# Side-chain changes in a nanobody against a cytochrome c domain

The nanobody covered a surface made of two helical stretches and their neighbouring loops on a cytochrome c domain-containing protein from Alphaproteobacteria. All structures and binding outcomes described here were predicted by computation, and none is an experimental finding.

Target sequence: MMDKLRSFVVLAAVALGAGAVEAQEFPEGEKIYQKVCRNCHGPKARGVGSFPKLVGFSAEYLADRLKQYRAGETVGPNSALMKPVSVKLSDEEIQDLAGYVANTFP

Starting nanobody: QVQLQESGGGLVQAGGSLRLSCAASGSTSGITMMGWYRQAPGKQRELVAVITDAFIFYADSVKGRFTISRDNAKNTVYLQMDSLRPEDTAVYYCNALNLDDESEQYWGQGTQVTVSS

Structure prediction before any mutation:
């Protein structure tokens, strides 16, 4: 008389939370920043001399400014340099770059 | 510290050519950008050309007439200026950005370029 249980409905439980992927939210933005942008804005985005800081800006502000530069607008003494940097960026790259900068250098 | 020394300025007639050089010395391993600015009498200093590992830039007013280049072994940047016009008359300043410790912007003392009509 042995009933075993079986009810192991172990169900499921598997929800092992799994998010083992927290390494970077903005991998393409980081790549672009480290290869291109840091040459003038610095490794910590604090600016260098007449090249402005990027710390303390929202991702929306940074993305909008990158779109302005891609369109050829200028707003300051060195901002014409931003056209060759930005003209090849897709909208998705701009969003990832702006997100990277805003979240890495708050 | 970095020191920048410009050379190659002078007087030239319109349509002529000059080649500017800027040699960097001192602690140069962190230099990521070199470039040329110019300032005409009574005007604000304006960007002329920039060279980095990632790109080259020219101001619209000099595009097609000026060429920036560099010799990394000598830490020297050059500005070849062709088809010179009187409006190119200015003091030309070399500029470098150094991202080692304390990130700094360095300027040379300037070299005069005068283009007579």

Residues are numbered sequentially along each chain, without an antibody numbering scheme. The nanobody's CDR1 lay against target Asn39, Cys40 and Phe51, and its CDR2 against Val36 and the helix from Ala80 to Val85. CDR3 reached across the target from Asn39 to Phe51. Each trial was made on the working design, the best one up to that point, and compared with it.

## Trial 1: M33L

Per the model, binding moved downward after M33L in CDR1. Met33 had touched target Cys40 and Phe51, whereas the shorter leucine reached only Phe51. Other contacts also disappeared, including the hydrogen bond from framework Tyr37 to target Asn78, so the change may have shifted how the nanobody sat. It was dropped.

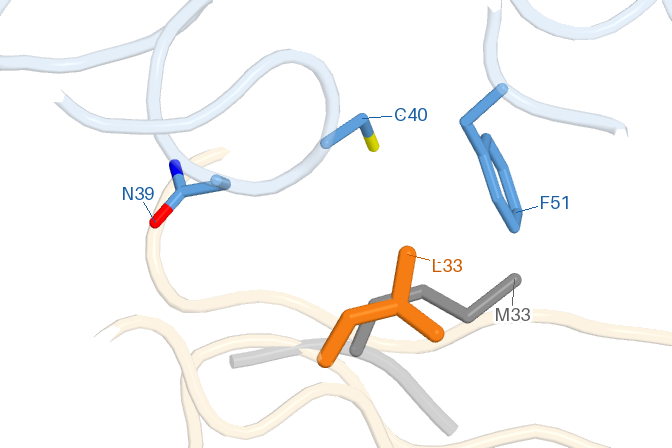
M33L near target Asn39, Cys40 and Phe51, with the old side chain in gray, the new one in orange and target residues in blue. Only one of the repeated predictions is pictured each time, with dashes for its possible hydrogen bonds; the discussion ignores those that don't recur across predictions.

## Trial 2: L97F

The L97F variant, altered in CDR3, was predicted to bind much worse. Leu97 had nestled against target Cys40, Val48 and Phe51, and with phenylalanine the complex could not be modelled reliably. A rigid ring probably fitted this hydrophobic site poorly, and leucine was retained.

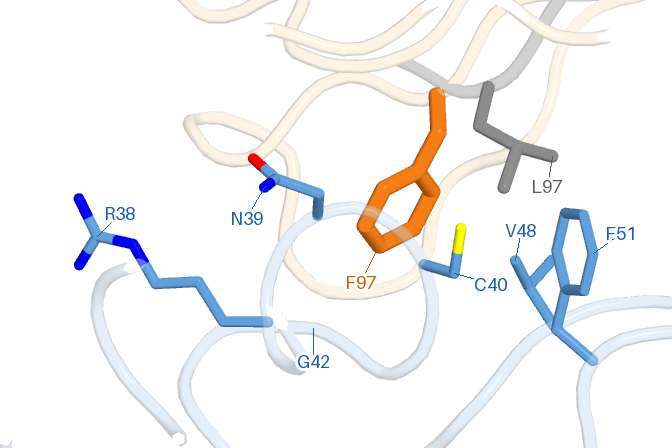
L97F near target Cys40, Val48 and Phe51.

## Trial 3: F55L and F57Y

When F55L and F57Y in CDR2 were set against the working design, the predicted advantage went to the variant. Phe55 had rested on target Pro84 and Val85, while Leu55 only grazed these and Leu81. Tyr57 preserved the aromatic contact with target Ala80, Leu81 and Pro84. The contacts did not explain the gain, and neither change could be credited alone. Both were carried forward.

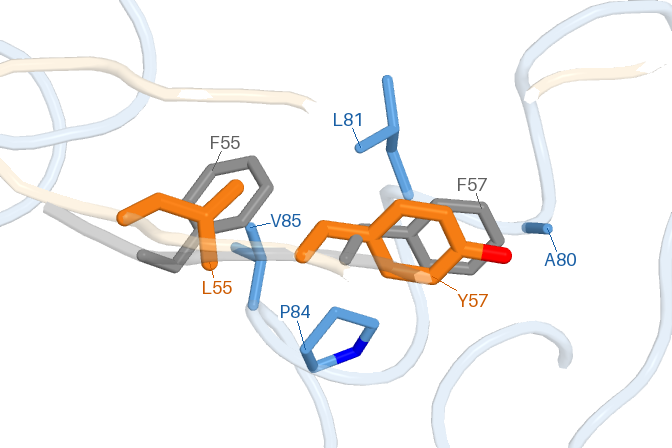
F55L and F57Y beside target Ala80, Leu81, Pro84 and Val85.

## Trial 4: T52R

T52R in CDR2 was flagged for a large loss of predicted affinity. Thr52 had sat against target Asn39, and the arginine variant found no dependable binding position. A long, charged side chain was probably a poor substitute for compact threonine, particularly near target Arg38. The change was discarded.

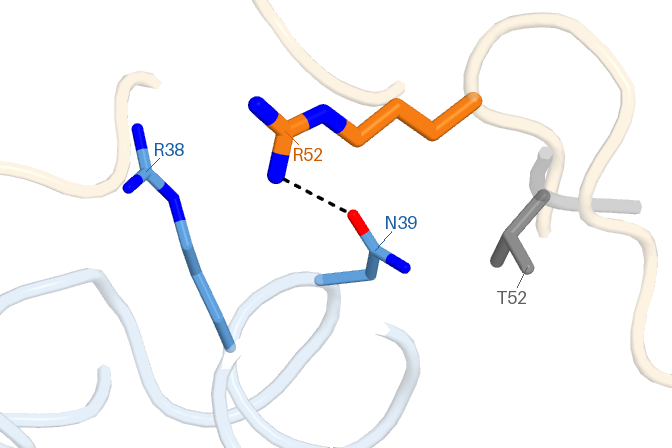
T52R near target Arg38 and Asn39.

## Trial 5: Y57D

Introduced into the working design, Y57D sharply loosened modelled binding. The CDR2 tyrosine had covered target Ala80, Leu81 and Pro84, but with aspartate the arrangement of the complex was uncertain. Replacing a broad ring with a small charged group likely left this nonpolar patch without a suitable partner. Tyrosine stayed.

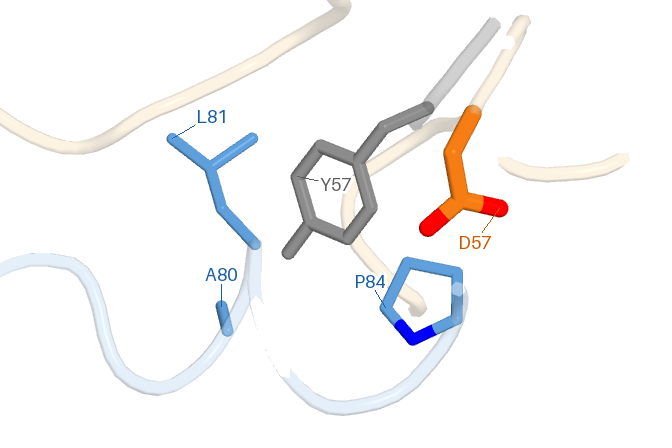
Y57D beside target Ala80, Leu81 and Pro84.

## Trial 6: N95Y

N95Y in CDR3 made the nanobody inferior to the working design in predicted binding. Tyrosine pressed against target Phe51, which Asn95 had only brushed. Meanwhile, nanobody Leu99 shifted from target Pro43 toward Cys40 and Val48, and nanobody Gln105 lost its hydrogen bonds to target Ser50. The added bulk seemed to displace the loop at a net cost, and the change was not kept.

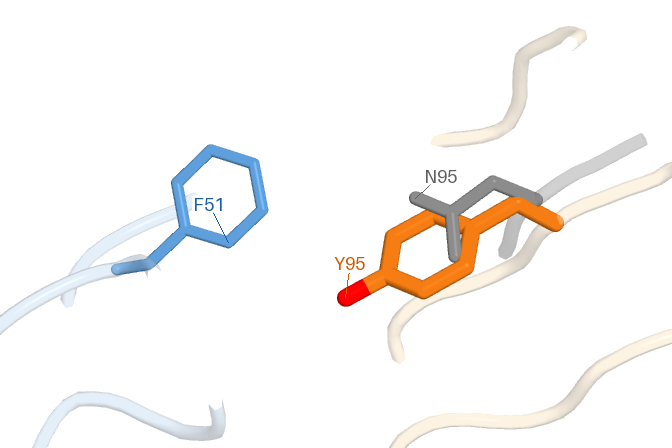
N95Y next to target Phe51.

## Trial 7: L99F

After L99F in CDR3, computed binding moved upward. Leucine had touched target Arg38, Asn39, Gly42 and Pro43. Phenylalanine kept Gly42 and Pro43 and traded the others for Cys40, His41 and Val48, suggesting that a flat ring suited this part of the target loop. The gain came although nanobody Ser103 lost target Val48, and nanobody Gln105 lost Gly49 and its bond to the Ser50 backbone. Phe99 joined the working design.

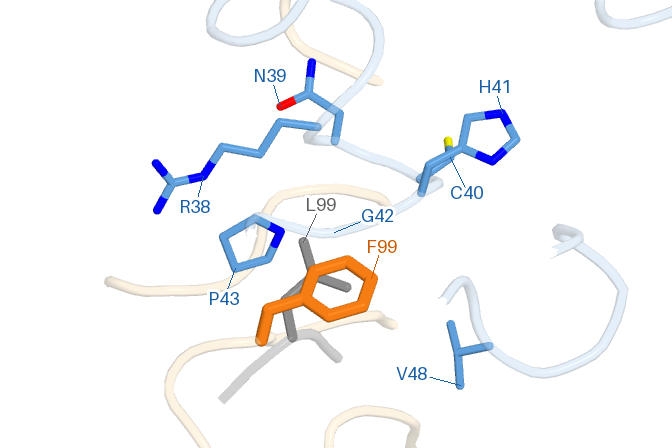
L99F among target Cys40, His41, Gly42, Pro43 and Val48.

## Trial 8: Y57R and L97Y

The variant carrying Y57R in CDR2 and L97Y in CDR3 was expected to bind far worse. Tyr57 had lain on target Ala80 and Leu81, and Leu97 on Cys40, Val48 and Phe51, but the variant could not be placed with confidence. Putting charge on one nonpolar patch and a bulky ring on the other could each have been responsible. Neither change was kept.

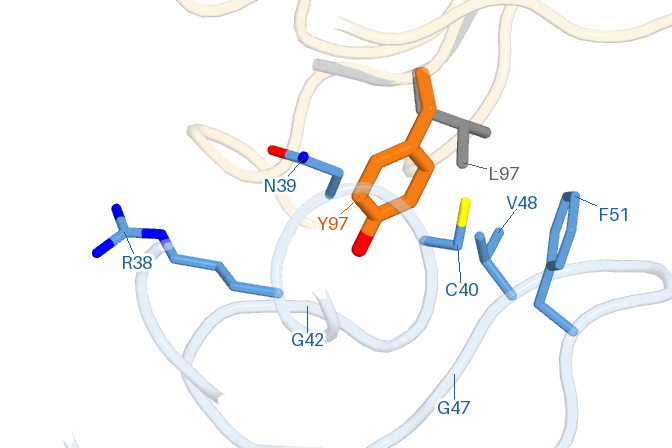
L97Y near target Cys40, Val48 and Phe51, with the variant laid onto the earlier design's pose.

## Trial 9: S103P

Between S103P in CDR3 and the working design, the binding prediction favored the variant. Ser103 had no stable contact with the target, whereas proline settled against Val48. Nanobody Phe99 also reached target Gly47, and nanobody Gln105 recovered Gly49 and its bond to the Ser50 backbone. Proline may have both supplied nonpolar surface and stiffened the loop in a useful shape. It was carried forward.

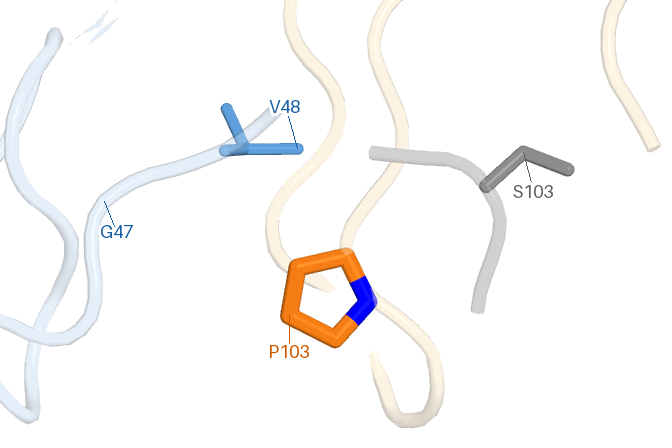
S103P near target Gly47 and Val48, with the old binder laid onto the new pose.

## Trial 10: T32Y and F99Y

T32Y in CDR1 with F99Y in CDR3 raised a flag for a large drop in predicted affinity. Tyr32 still touched target Asn39 but exchanged threonine's hydrogen bond to that residue's backbone for one to Arg38. Tyr99 kept phenylalanine's contacts and added hydrogen bonds to the backbone of target Cys40 and Val48. These contacts did not readily explain the loss, though new hydrogen bonds may fail to repay the cost of burying hydroxyl groups. The changes were not separated, and both were dropped.

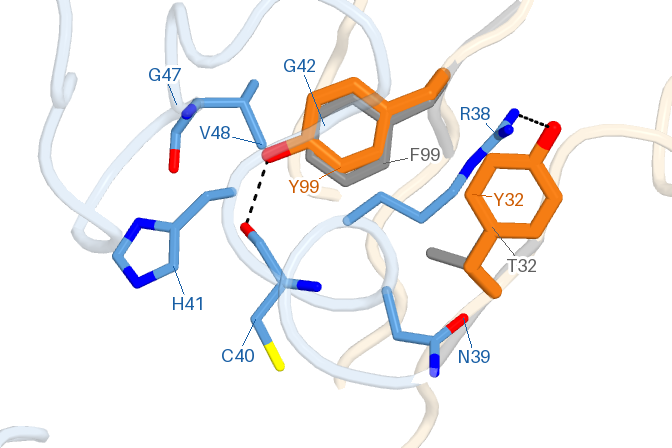
T32Y and F99Y with target Arg38, Asn39, Cys40 and Val48.

## Trial 11: T52Y

Built into CDR2, T52Y greatly weakened predicted binding. Tyrosine left threonine's partner, target Asn39, for Val85. Nanobody Ala54 lost target Val36, while nanobody Phe99 picked up Asn39. As with arginine, a large side chain appeared ill suited to this position, so threonine remained.

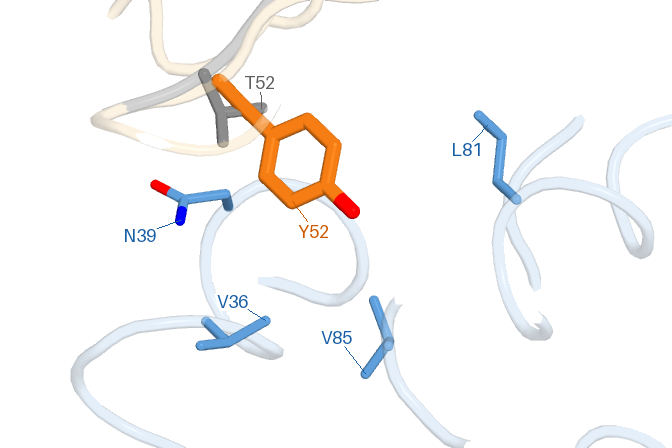
T52Y among target Val36, Asn39, Leu81 and Val85.

## Trial 12: Y57S and Q105I

Y57S in CDR2 with Q105I in CDR3 was computed to leave the nanobody an inferior binder. Ser57 still touched target Leu81 and Pro84 and hydrogen-bonded to the Leu81 backbone, but lost Ala80. Ile105 touched target Val48, giving up glutamine's Gly49 contact and hydrogen bonds to Ser50. Among other shifts, framework Tyr37 switched from target Asn78 to Ser50, and nanobody Leu97 lost Cys40. The missing ring, the missing polar group or both could have caused the decline, and the pair was discarded.

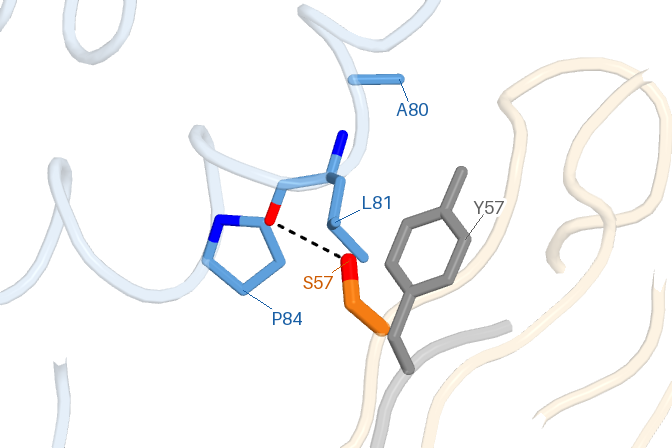
Y57S beside target Ala80, Leu81 and Pro84.

## Trial 13: T32I and L97M

With T32I in CDR1 and L97M in CDR3, modelled binding moved steeply downward, and no trustworthy complex emerged. Isoleucine lacked the hydroxyl with which Thr32 could bond to the backbone of target Asn39. Methionine lacked the branched shape that Leu97 had presented to target Cys40, Val48 and Phe51. Either difference might have mattered, and neither change was retained.

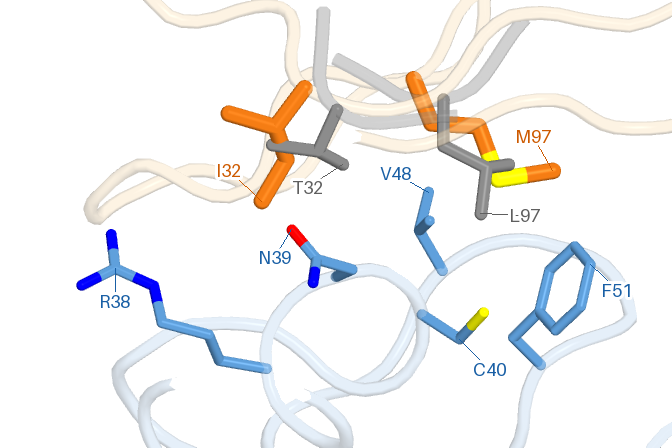
T32I and L97M near target Asn39, Cys40, Val48 and Phe51.

## Trial 14: Q105E

The Q105E variant was predicted to bind about as well as the working design. At this CDR3 position, glutamate preserved the contact with target Gly49 and the hydrogen bonds to Ser50, and also touched Phe51. Its similar length and ability to accept hydrogen bonds probably let it stand in for glutamine. Gln105 was left in place.

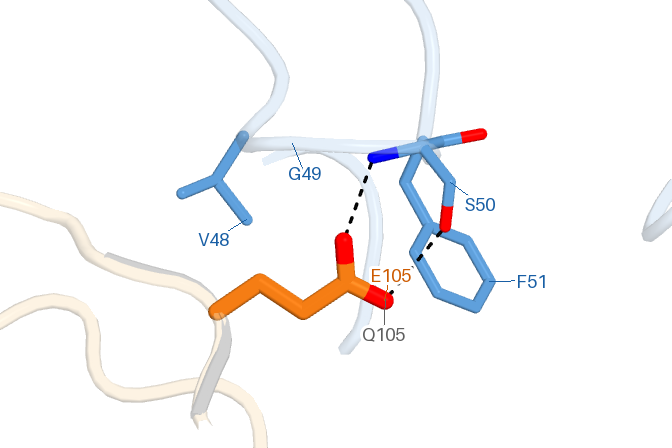
Q105E beside target Gly49, Ser50 and Phe51.

## Trial 15: A54V

A54V in CDR2 tied with the working design in computed binding. Valine kept alanine's contact with target Val36 and extended to Lys35. The site apparently had room for a slightly larger nonpolar group without rewarding it, and alanine stayed.

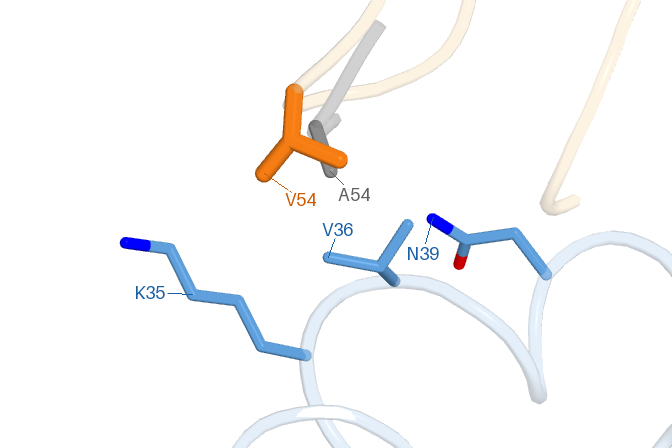
A54V near target Lys35, Val36 and Asn39.

## Trial 16: L97F

L97F, now tested alongside the accumulated changes, was flagged for a large predicted affinity loss. This time a complex could be modelled, and the CDR3 ring touched target Val48 but had lost Cys40 and Phe51. Nanobody Met33, Tyr37 and Tyr57 also lost target Cys40, Asn78 and Pro84, respectively. This suggested that the ring pushed the surrounding interface out of place, and it was again discarded.

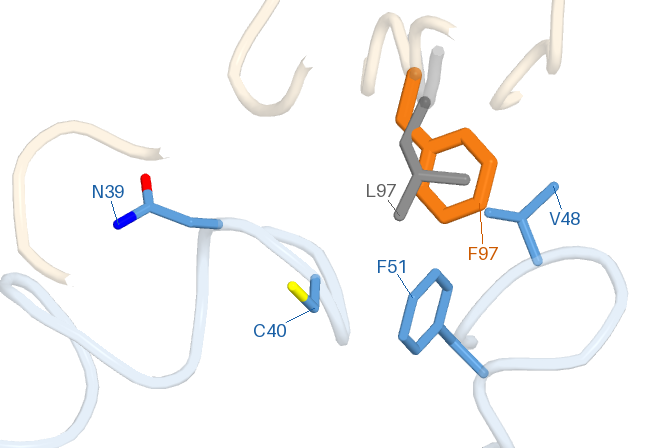
L97F with target Asn39, Cys40, Val48 and Phe51.

## Trial 17: M33L and D101E

Added together, M33L in CDR1 and D101E in CDR3 roughly preserved predicted binding. Leu33 again kept target Phe51 and lost Cys40, and nanobody Tyr57 lost Pro84. Neither aspartate nor glutamate at position 101 engaged the target steadily. The contacts did not show why M33L was tolerated here, and either the earlier changes or D101E could have contributed. The working design was unchanged.

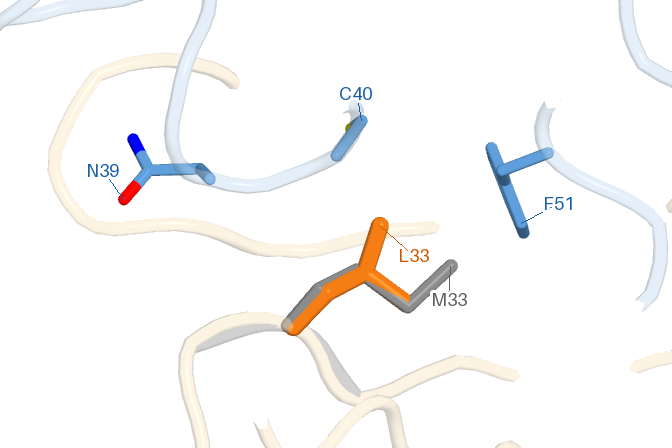
M33L near target Asn39, Cys40 and Phe51.

## Trial 18: L97M

L97M alone made the nanobody far inferior in modelled binding. Methionine held target Val48 and Phe51 but lost Cys40, while its CDR3 neighbours Phe99 and Gln105 lost target Gly47 and Gly49. Because methionine is also nonpolar and similar in size, the site probably depended on leucine's particular shape. Leucine was kept.

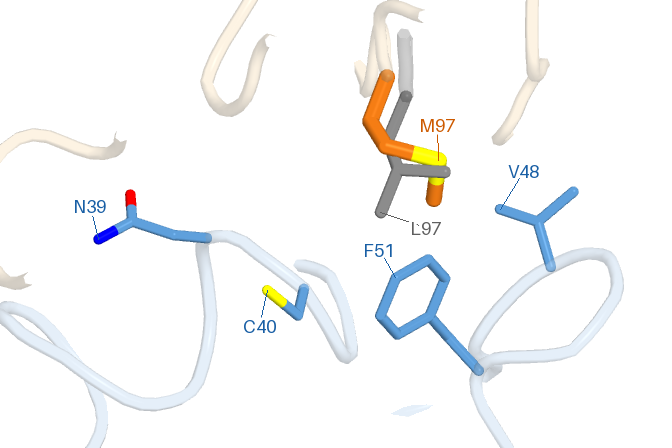
L97M among target Cys40, Val48 and Phe51.

## Trial 19: T52S

Predicted binding went down after T52S in CDR2. Serine, which lacks threonine's methyl group, made only faint contact with target Asn39. Together with the arginine and tyrosine results, this suggested a close fit that favored threonine over both smaller and larger residues. The change was dropped.

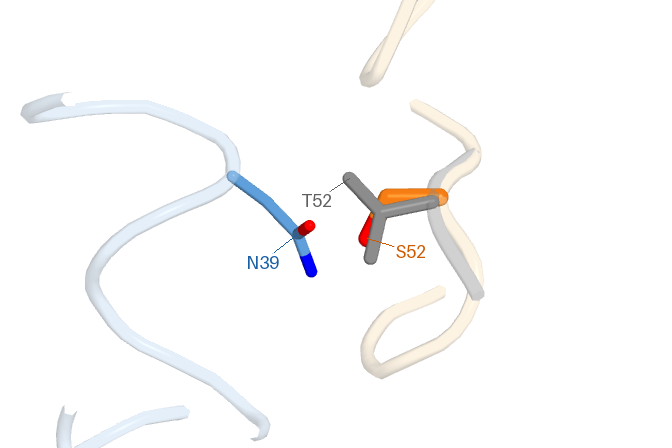
T52S next to target Asn39.

## The final design

The best design was the one reached in trial 9, carrying F55L, F57Y, L99F and S103P. It was predicted to bind far better than the starting nanobody, and its interface was modelled with confidence.

Final sequence: QVQLQESGGGLVQAGGSLRLSCAASGSTSGITMMGWYRQAPGKQRELVAVITDALIYYADSVKGRFTISRDNAKNTVYLQMDSLRPEDTAVYYCNALNFDDEPEQYWGQGTQVTVSS

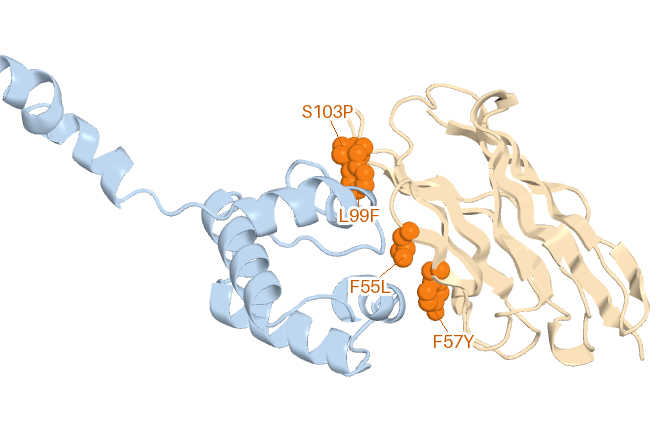
The whole final complex, with the target in pale blue, the nanobody in pale orange and the side chains that differ from the start as orange spheres.

## What this target wants from a binder

The predictions favored a closely fitted, largely nonpolar CDR3. They preferred leucine at nanobody position 97 against target Cys40, Val48 and Phe51, phenylalanine at 99 across Cys40 to Pro43, Gly47 and Val48, and proline at 103 against Val48. At 105, either glutamine or glutamate supplied hydrogen bonds to target Ser50.

The target's Ala80, Leu81 and Pro84 patch appeared to need an aromatic ring at nanobody position 57, best as tyrosine paired with Leu55, with support from nanobody Leu47 and Val50. Target Asn39 was served by compact threonines at nanobody positions 32 and 52, although 32 was never varied alone. Nanobody Met33 covered target Cys40 and Phe51, framework Tyr37 bonded to Asn78, and either alanine or valine sufficed at 54.

The predictions argued against aromatic rings or methionine at 97, tyrosine at 95, aspartate at 57, and larger or smaller replacements for Thr52. Extra contacts and hydrogen bonds were not reliably rewarded, and the favored designs were those that fitted the surface while keeping the rest of the interface largely intact.